Designing a minibinder for restriction endonuclease subunit S

The target is restriction endonuclease subunit S from Bacillota, or possibly one domain of it.

Target sequence: MKKVKLGEVCEILNGFAFKSLLYVNEGIRIIRITNVQKGYIEDSDPKYYPIEYRNSIEKYILKENDLLMSLTGNVGRVGLISKTMLPAALNQRVACLRTIDSLISKEYVFQFLNSDLFEQSAIRSSNGVAQKNLSTDWLKKVEITYPSVEQQKLITSTLNLIERLICCRKEQNKKLNELAKSRYFEEVVA

Starting binder sequence: DDDDDDEIETLMQILSFILEKLKKLAKAMASSKDKKTSKKDQKKYDKLLYKLRRIAKKIFRKLIKR

Co-folded model of the target and the binder:
């Protein structure tokens, strides 16, 4: 097992302070603190910046599966941005973490930071009474313990499989219930 | 701590074992034609799935607290 500081194995990027007066109905999606939920990035109430600003905000442009964290509001929540939300840019108070060490995977960092234990630690470490804050300096100093790459794969693929199977189980039950209602309706009507 | 490392390795082995049981049960359920046996197998599958989740969470708790 190795223990390192998160800043030693991840590049941690800050967002840009986008002007709400410049928001438009299409263009470059702005990923705000409200979009970052527990384990996923929410796509409700999207806000966009005009496409002509792309070059001026280039260093804030996100990539597929970038790991994002809310630094205020629901502090410490993390998600992975999907391709369907691109092009997108990183707003102020949302951090982006990109792995820079081949011995630790982004998927493992995501699962570590998505844990309830880490979220509680982030809440306890946040500043402010009315609105809690985390600094990127604090985030860089977070200690992460990680096993071998093979063990990281085992844990992360297991957790992903569990989530897929639970989701599939719920969808299967929904389809079976809809089919039962449909067959019953046909038998009564026909 | 050596005791914690040994426990994590043991939990990893249990994780792998439960995964293999789930795969075997899923194969058996896919080939089953009996609805009553399928319902029993699905209940057993769900129990193994929740156990798998508990083991994975326990591994992460020990890794985080180190």
């Amino acid at each position: 097992m190795k223990k390192v500081k998160l800043g030693e194995v991840c590049e941690i990027l800050n967002g840009f302070a986008f002007k709400s007066l410049l928001y438009v109905n299409e263009g470059i999606r702005i990923i705000r603190i409200t979009n970052v939920q527990k384990g996923y990035i929410e796509d409700s109430d999207p806000k966009y910046y005009p496409i002509e600003y792309r070059n001026s905000i280039e260093k804030y442009i996100l990539k597929e599966n970038d790991l994002l964290m809310s630094l205020t509001g629901n502090v410490g929540r993390v998600g992975l941005i999907s391709k369907t939300m691109l092009p997108a840019a990183l707003n102020q108070r949302v951090a982006c973490l990109r792995t820079i060490d081949s011995l630790i995977s982004k998927e493992y960092v995501f699962q570590f930071l998505n844990s309830d234990l880490f979220e509680q630690s982030a809440i306890r470490s946040s500043n402010g009474v009315a609105q809690k804050n985390l600094s990127t300096d604090w985030l860089k100093k977070v200690e992460i313990t990680y096993p071998s790459v093979e063990q990281q794969k085992l844990i992360t693929s297991t957790l992903n499989l569990i989530e897929r199977l639970i989701c599939c189980r719920k969808e299967q039950n929904k389809k079976l219930n809809e089919l039962a209602k449909s067959r019953y309706f046909e038998e009564v009507v026909a | 701590d050596d005791d914690d490392d040994d426990e994590i390795e043991t939990l990893m082995q249990i994780l792998s074992f439960i995964l293999e049981k789930l795969k075997k049960l899923a194969k058996a359920m896919a080939s089953s034609k009996d609805k009553k046996t399928s319902k029993k197998d699905q209940k057993k599958y769900d129990k193994l799935l929740y156990k798998l989740r508990r083991i994975a969470k326990k591994i992460f708790r020990k890794l985080i607290k180190r």

All structures here are computed, and every statement about binding comes from a prediction for the interface, not from a measurement.

1. With the starting binder as the reference, what does p.Ala56Ile/p.Phe60Met/p.Ile64Pro/p.Arg66Leu do? The modelled interaction gets weaker. In the reference's second helix, Ala56 touches target Leu159, Phe60 sits among target Tyr108, Gln111, Phe112, Ile155 and Leu159, and Ile64 meets target Phe112 and Leu117. Losing the ring or putting proline in the helix could disturb this largely hydrophobic patch, but the mutant cannot be placed reliably, so its contacts are unknown.

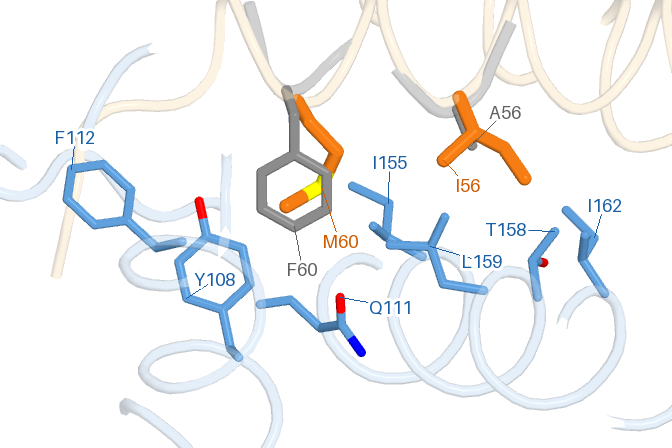
Binder p.Phe60Met/p.Ala56Ile is laid onto the reference pose near target Phe112, Ile155 and Leu159, with old side chains gray, new ones orange and target residues blue. Throughout, dashed lines are the polar contacts of just the one model drawn; the text follows the consensus of the predictions, so the two can differ.

2. How does p.Leu49Ile/p.Leu52Arg/p.Ala56Leu/p.Leu63Met compare? It weakens the modelled interaction and has no dependable pose. In the reference, Leu49 and Leu52 cover target Ile162, while Leu63 rests on target Met1, Tyr108 and Pro147. Arginine may suit the nonpolar surface poorly, or a larger residue 56 may crowd it.

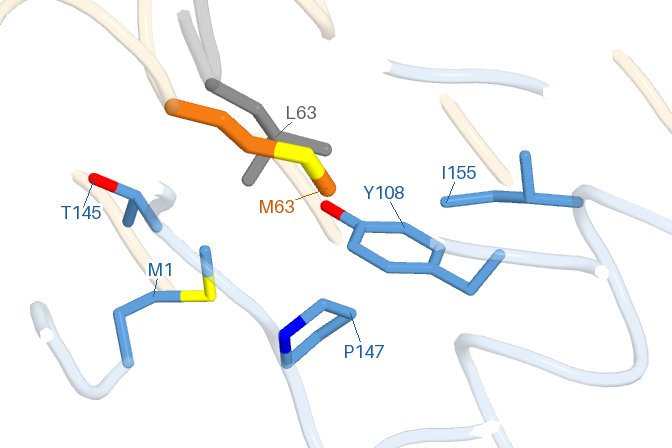
Binder p.Leu63Met is shown with target Met1, Tyr108 and Pro147.

3. What follows from p.Ile8Val/p.Glu9Ile, in the first helix? The modelled interaction stays about the same, so the reference stands. Ile8 touches target Met1 and Glu9 hydrogen-bonds to target Gln151, whereas neither replacement keeps a steady contact. These two contacts appear dispensable.

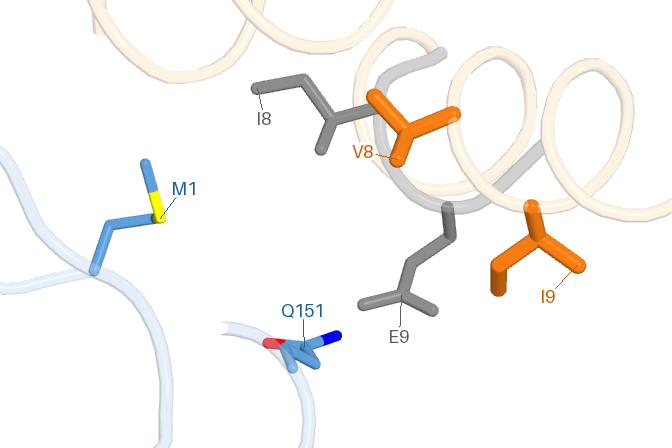
Binder p.Ile8Val/p.Glu9Ile is shown with target Met1 and Gln151.

4. What about p.Leu15Ala/p.Asp46His/p.Leu49Val/p.Leu63Phe? The modelled interaction becomes weaker. The changes shorten Leu15, which lies on target Leu154 and Thr158, and Leu49, which lies on target Ile162 and Leu165. They also remove the acid that forms a salt bridge with target Arg169. Any of this could matter, as could the ring at 63, but the new pose is too uncertain to tell.

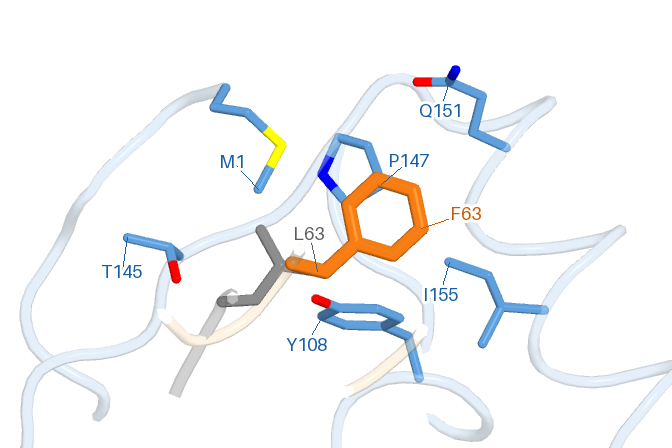
Binder p.Leu63Phe is shown with target Met1, Tyr108, Pro147 and Ile155.

5. How does p.Leu19Arg/p.Asp46Glu/p.Phe60Tyr/p.Arg61Glu fare? Its modelled interaction is weaker, with no trustworthy placement. In the reference, Leu19 grazes target Leu154, Thr158 and Leu161, and Arg61 only brushes target Leu117. A charge at 19 or a hydroxyl on the ring at 60 may be costly to bury against such surfaces.

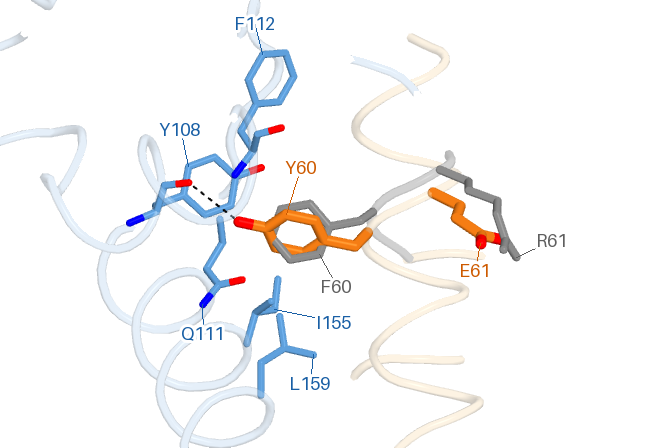
Binder p.Phe60Tyr/p.Arg61Glu is shown with target Tyr108, Phe112 and Leu159.

6. What is the effect of p.Arg66Phe? The modelled interaction is essentially unchanged, and the mutant is not adopted. Arg66, the binder's last residue, touches target Thr145 and makes a backbone hydrogen bond to target Lys3. With Phe66 the pose is uncertain, so contacts cannot explain the result.

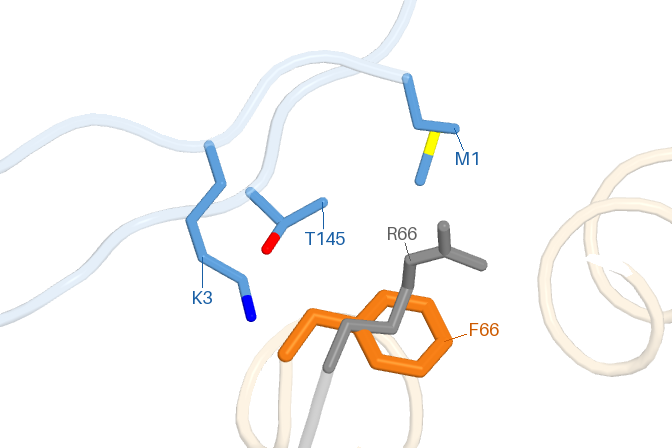
Binder p.Arg66Phe is shown with target Met1, Lys3 and Thr145.

7. What happens with p.Asp46Leu/p.Phe60Lys? The modelled interaction weakens, and no reliable pose emerges. Leucine cannot keep Asp46's salt bridge to target Arg169, and lysine brings a charge to the hydrophobic site that Phe60 fills. Either could account for the loss.

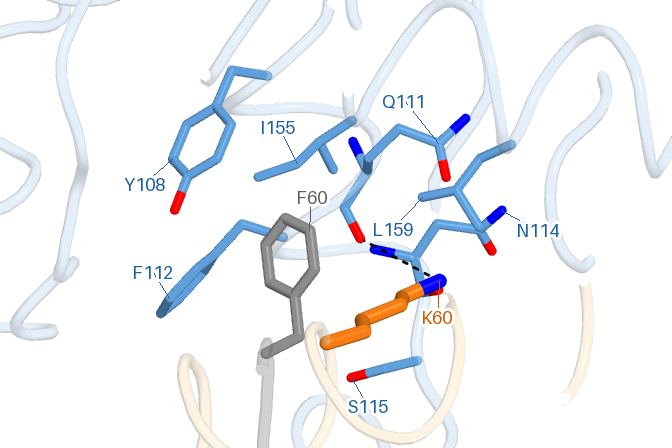
Binder p.Phe60Lys is shown with target Tyr108, Phe112, Ile155 and Leu159.

8. Where does p.Gln42Glu leave the binder? The modelled interaction holds roughly level, and the reference is retained. Gln42 leans on target Arg169. Despite its complementary charge, Glu42 hardly reaches that arginine, which may be why it adds nothing.

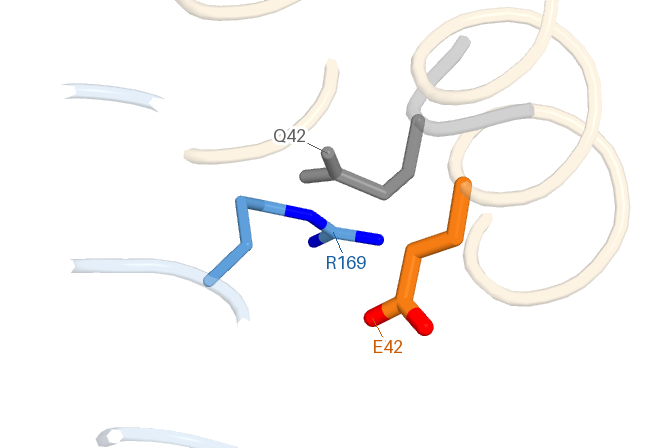
Binder p.Gln42Glu is shown with target Arg169.

9. What does p.Leu15Ile do? The modelled interaction gets stronger, and this mutant becomes the reference. Leu15 touches target Leu154 and Thr158; the β-branched Ile15 keeps Thr158, while binder Met12 picks up Leu154. Binder Tyr45 and Leu49 gain target Arg169 and Ile166, respectively. Those same gains appear without benefit in mutant 8, so the contacts do not fully explain the improvement.

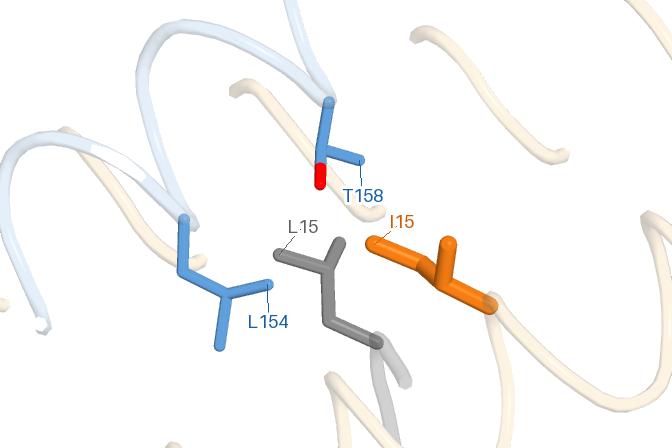
Binder p.Leu15Ile is shown with target Leu154 and Thr158.

10. How does p.Leu22Ala/p.Lys57Arg/p.Ile64Leu/p.Arg66Phe compare? The modelled interaction is much stronger, and all four changes enter the reference. The pose shifts. Leu64 keeps target Phe112, gives up Leu117 and adds Phe118, Val142 and Ile144. Where Arg66 now only skims the target, Phe66 lies against its Leu117, Phe118, Ser121, Trp138 and Val142. Arg57 newly reaches target Leu117, while residue 22 has no steady contact before or after. Broader hydrophobic burial is a plausible cause, though p.Arg66Phe alone makes little difference in mutant 6 and no single change can take the credit.

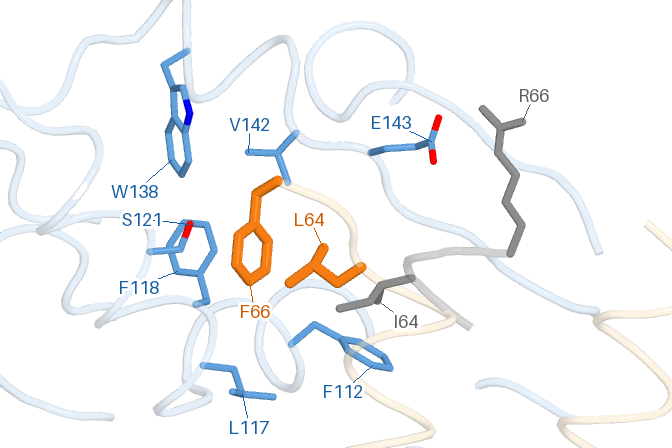
Binder p.Ile64Leu/p.Arg66Phe is shown with target Phe112, Phe118, Trp138 and Val142.

11. What comes of p.Asp5Lys/p.Asp46Glu/p.Leu63Phe/p.Leu64Ile? The modelled interaction gets far weaker, and the binder moves. Lys5 loses Asp5's hydrogen bond to the backbone of target Met1. Phe63 lacks Leu63's backbone hydrogen bond with target Thr145, and Ile64 exchanges target Phe118, Val142 and Ile144 for Leu117. Glu46 keeps the Arg169 salt bridge and adds a hydrogen bond to target Asn173, so the damage more likely lies at the binder's ends.

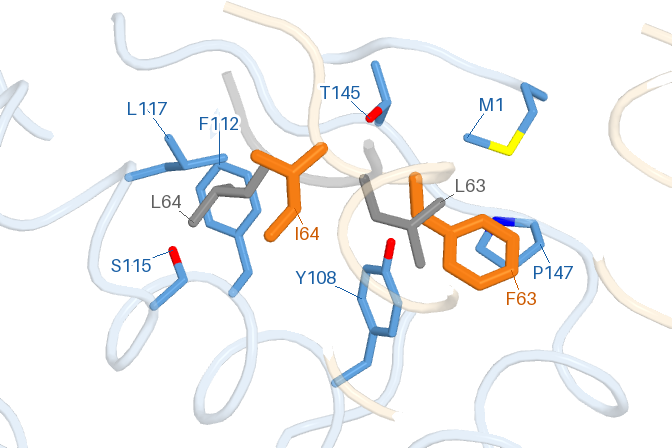
Binder p.Leu63Phe/p.Leu64Ile is shown with target Met1, Phe112, Leu117 and Thr145.

12. And p.Asp1Ser/p.Asp5Glu/p.Met12Phe/p.Gln42Ile? The modelled interaction weakens sharply. Met12 lies along target Leu154, Ile155 and Thr158, whereas Phe12 sits toward Pro147, Gln151 and Ile155. Glu5 loses the hydrogen bond to target Met1, Ile42 scarcely meets target Arg169, and residue 1 still has no steady contact. The pose shifts, costing binder Leu63 its backbone bond to target Thr145. The rigid ring at 12 may fit less well than flexible methionine, though it is not tested alone.

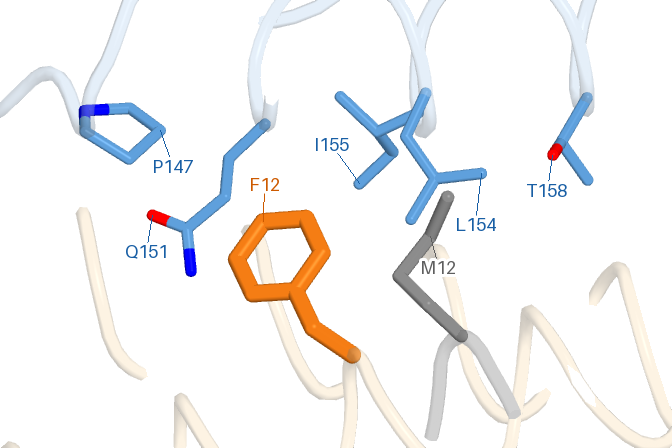
Binder p.Met12Phe is shown with target Pro147, Gln151, Leu154 and Ile155.

13. How does p.Ile8Gln/p.Ile15Tyr/p.Phe60Val/p.Arg61Met fare? Its modelled interaction is much weaker, and its position is uncertain. In the reference, Ile15 meets target Thr158 and Ile162, while Phe60 covers target Gln111, Phe112, Ser115 and Leu159. Tyrosine may be too bulky for the first site and valine too small for the second. Contacts from Ile8 to target Met1 and Arg61 to target Leu117 are also at stake.

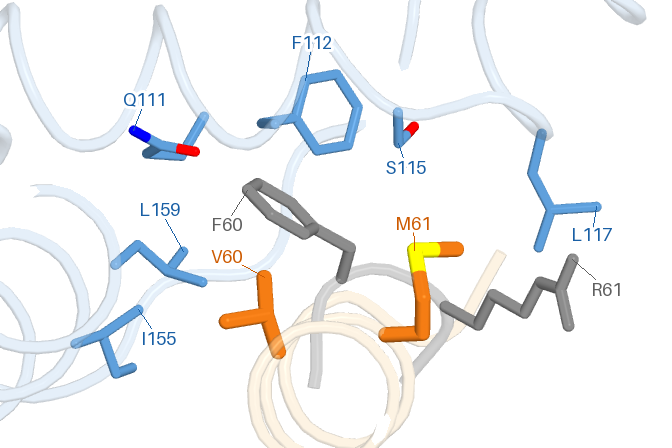
Binder p.Phe60Val/p.Arg61Met is shown with target Phe112, Leu117 and Leu159.

14. What results from p.Ala26Gln/p.Leu49Ala? The modelled interaction strengthens, making this the new reference. Leu49 rests on target Leu165 and Arg169, but Ala49 only grazes Ile162 and Ile166. Gln26 now reaches Leu165, where Ala26 has no steady contact. The pose shifts, and binder Ile15 and Ile18 gain target Leu154 and Thr158, respectively. The two changes together may let the first helix settle more closely on the target.

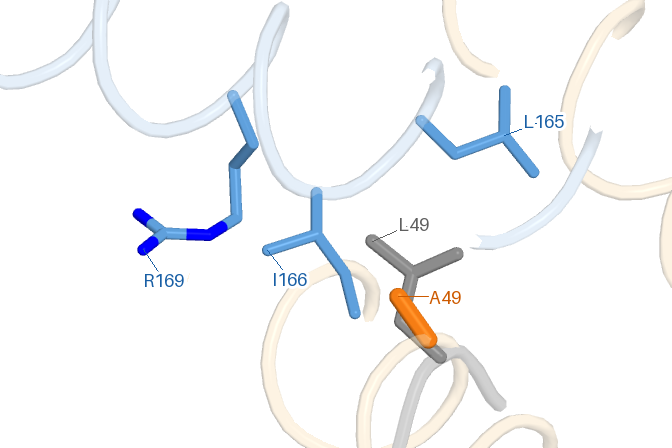
Binder p.Leu49Ala is shown with target Leu165, Ile166 and Arg169.

15. What does p.Leu19Phe do? The modelled interaction is about as strong as before, so the reference stays. Leu19 touches target Thr158, and Phe19 adds Leu154, Ser157 and Leu161. The ring seems tolerated, but its wider contact brings no evident gain.

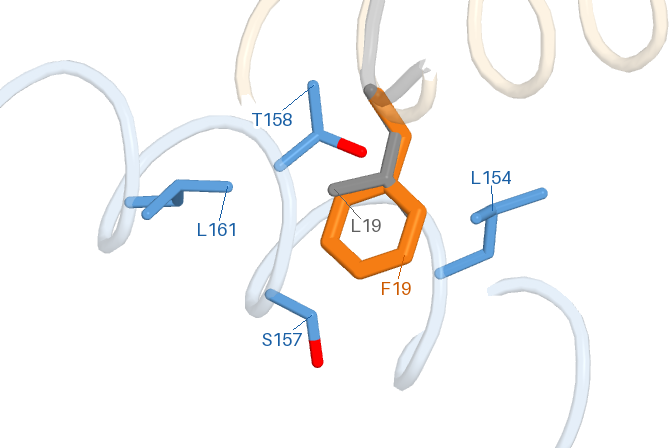
Binder p.Leu19Phe is shown with target Leu154, Ser157, Thr158 and Leu161.

The best design is mutant 14, with a confidently modelled interface and a predicted interaction far stronger than the starting binder's. It carries p.Leu15Ile/p.Leu22Ala/p.Ala26Gln/p.Leu49Ala/p.Lys57Arg/p.Ile64Leu/p.Arg66Phe.

Final binder sequence: DDDDDDEIETLMQIISFILEKAKKLQKAMASSKDKKTSKKDQKKYDKLAYKLRRIARKIFRKLLKF

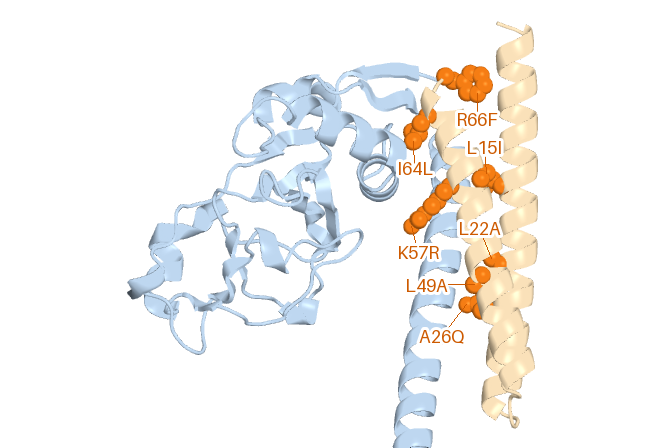
The whole final complex is shown with the target pale blue, the binder pale orange and side chains that differ from the start as orange spheres.

The predictions favor a mostly hydrophobic face along the target helix from Leu154 to Ile166. The binder supplies Met12, Ile15, Ile18, Leu19 and Leu52, with Gln26 reaching target Leu165 and a small residue at 49. Only the preference for isoleucine over leucine at 15 is shown by a lone change.

They also favor Phe60 against target Tyr108, Phe112, Ile155 and Leu159, followed by Leu63, Leu64 and Phe66. The exact partners of these last residues depend on the pose: in the final model, Leu64 lies on target Phe112 and Leu117, and Phe66 on target Met1. Salt bridges flank the hydrophobic face, joining binder Asp46 to target Arg169 and binder Arg53 and Arg57 to target Glu163.

The predictions argue against replacing Phe60 or Leu63, removing the acid at 46, enlarging Ala56, placing rings at 12 or 15, putting charges at 19 or 52, and introducing proline at 64. Each of these warnings is tentative, because it comes from mutants with several changes.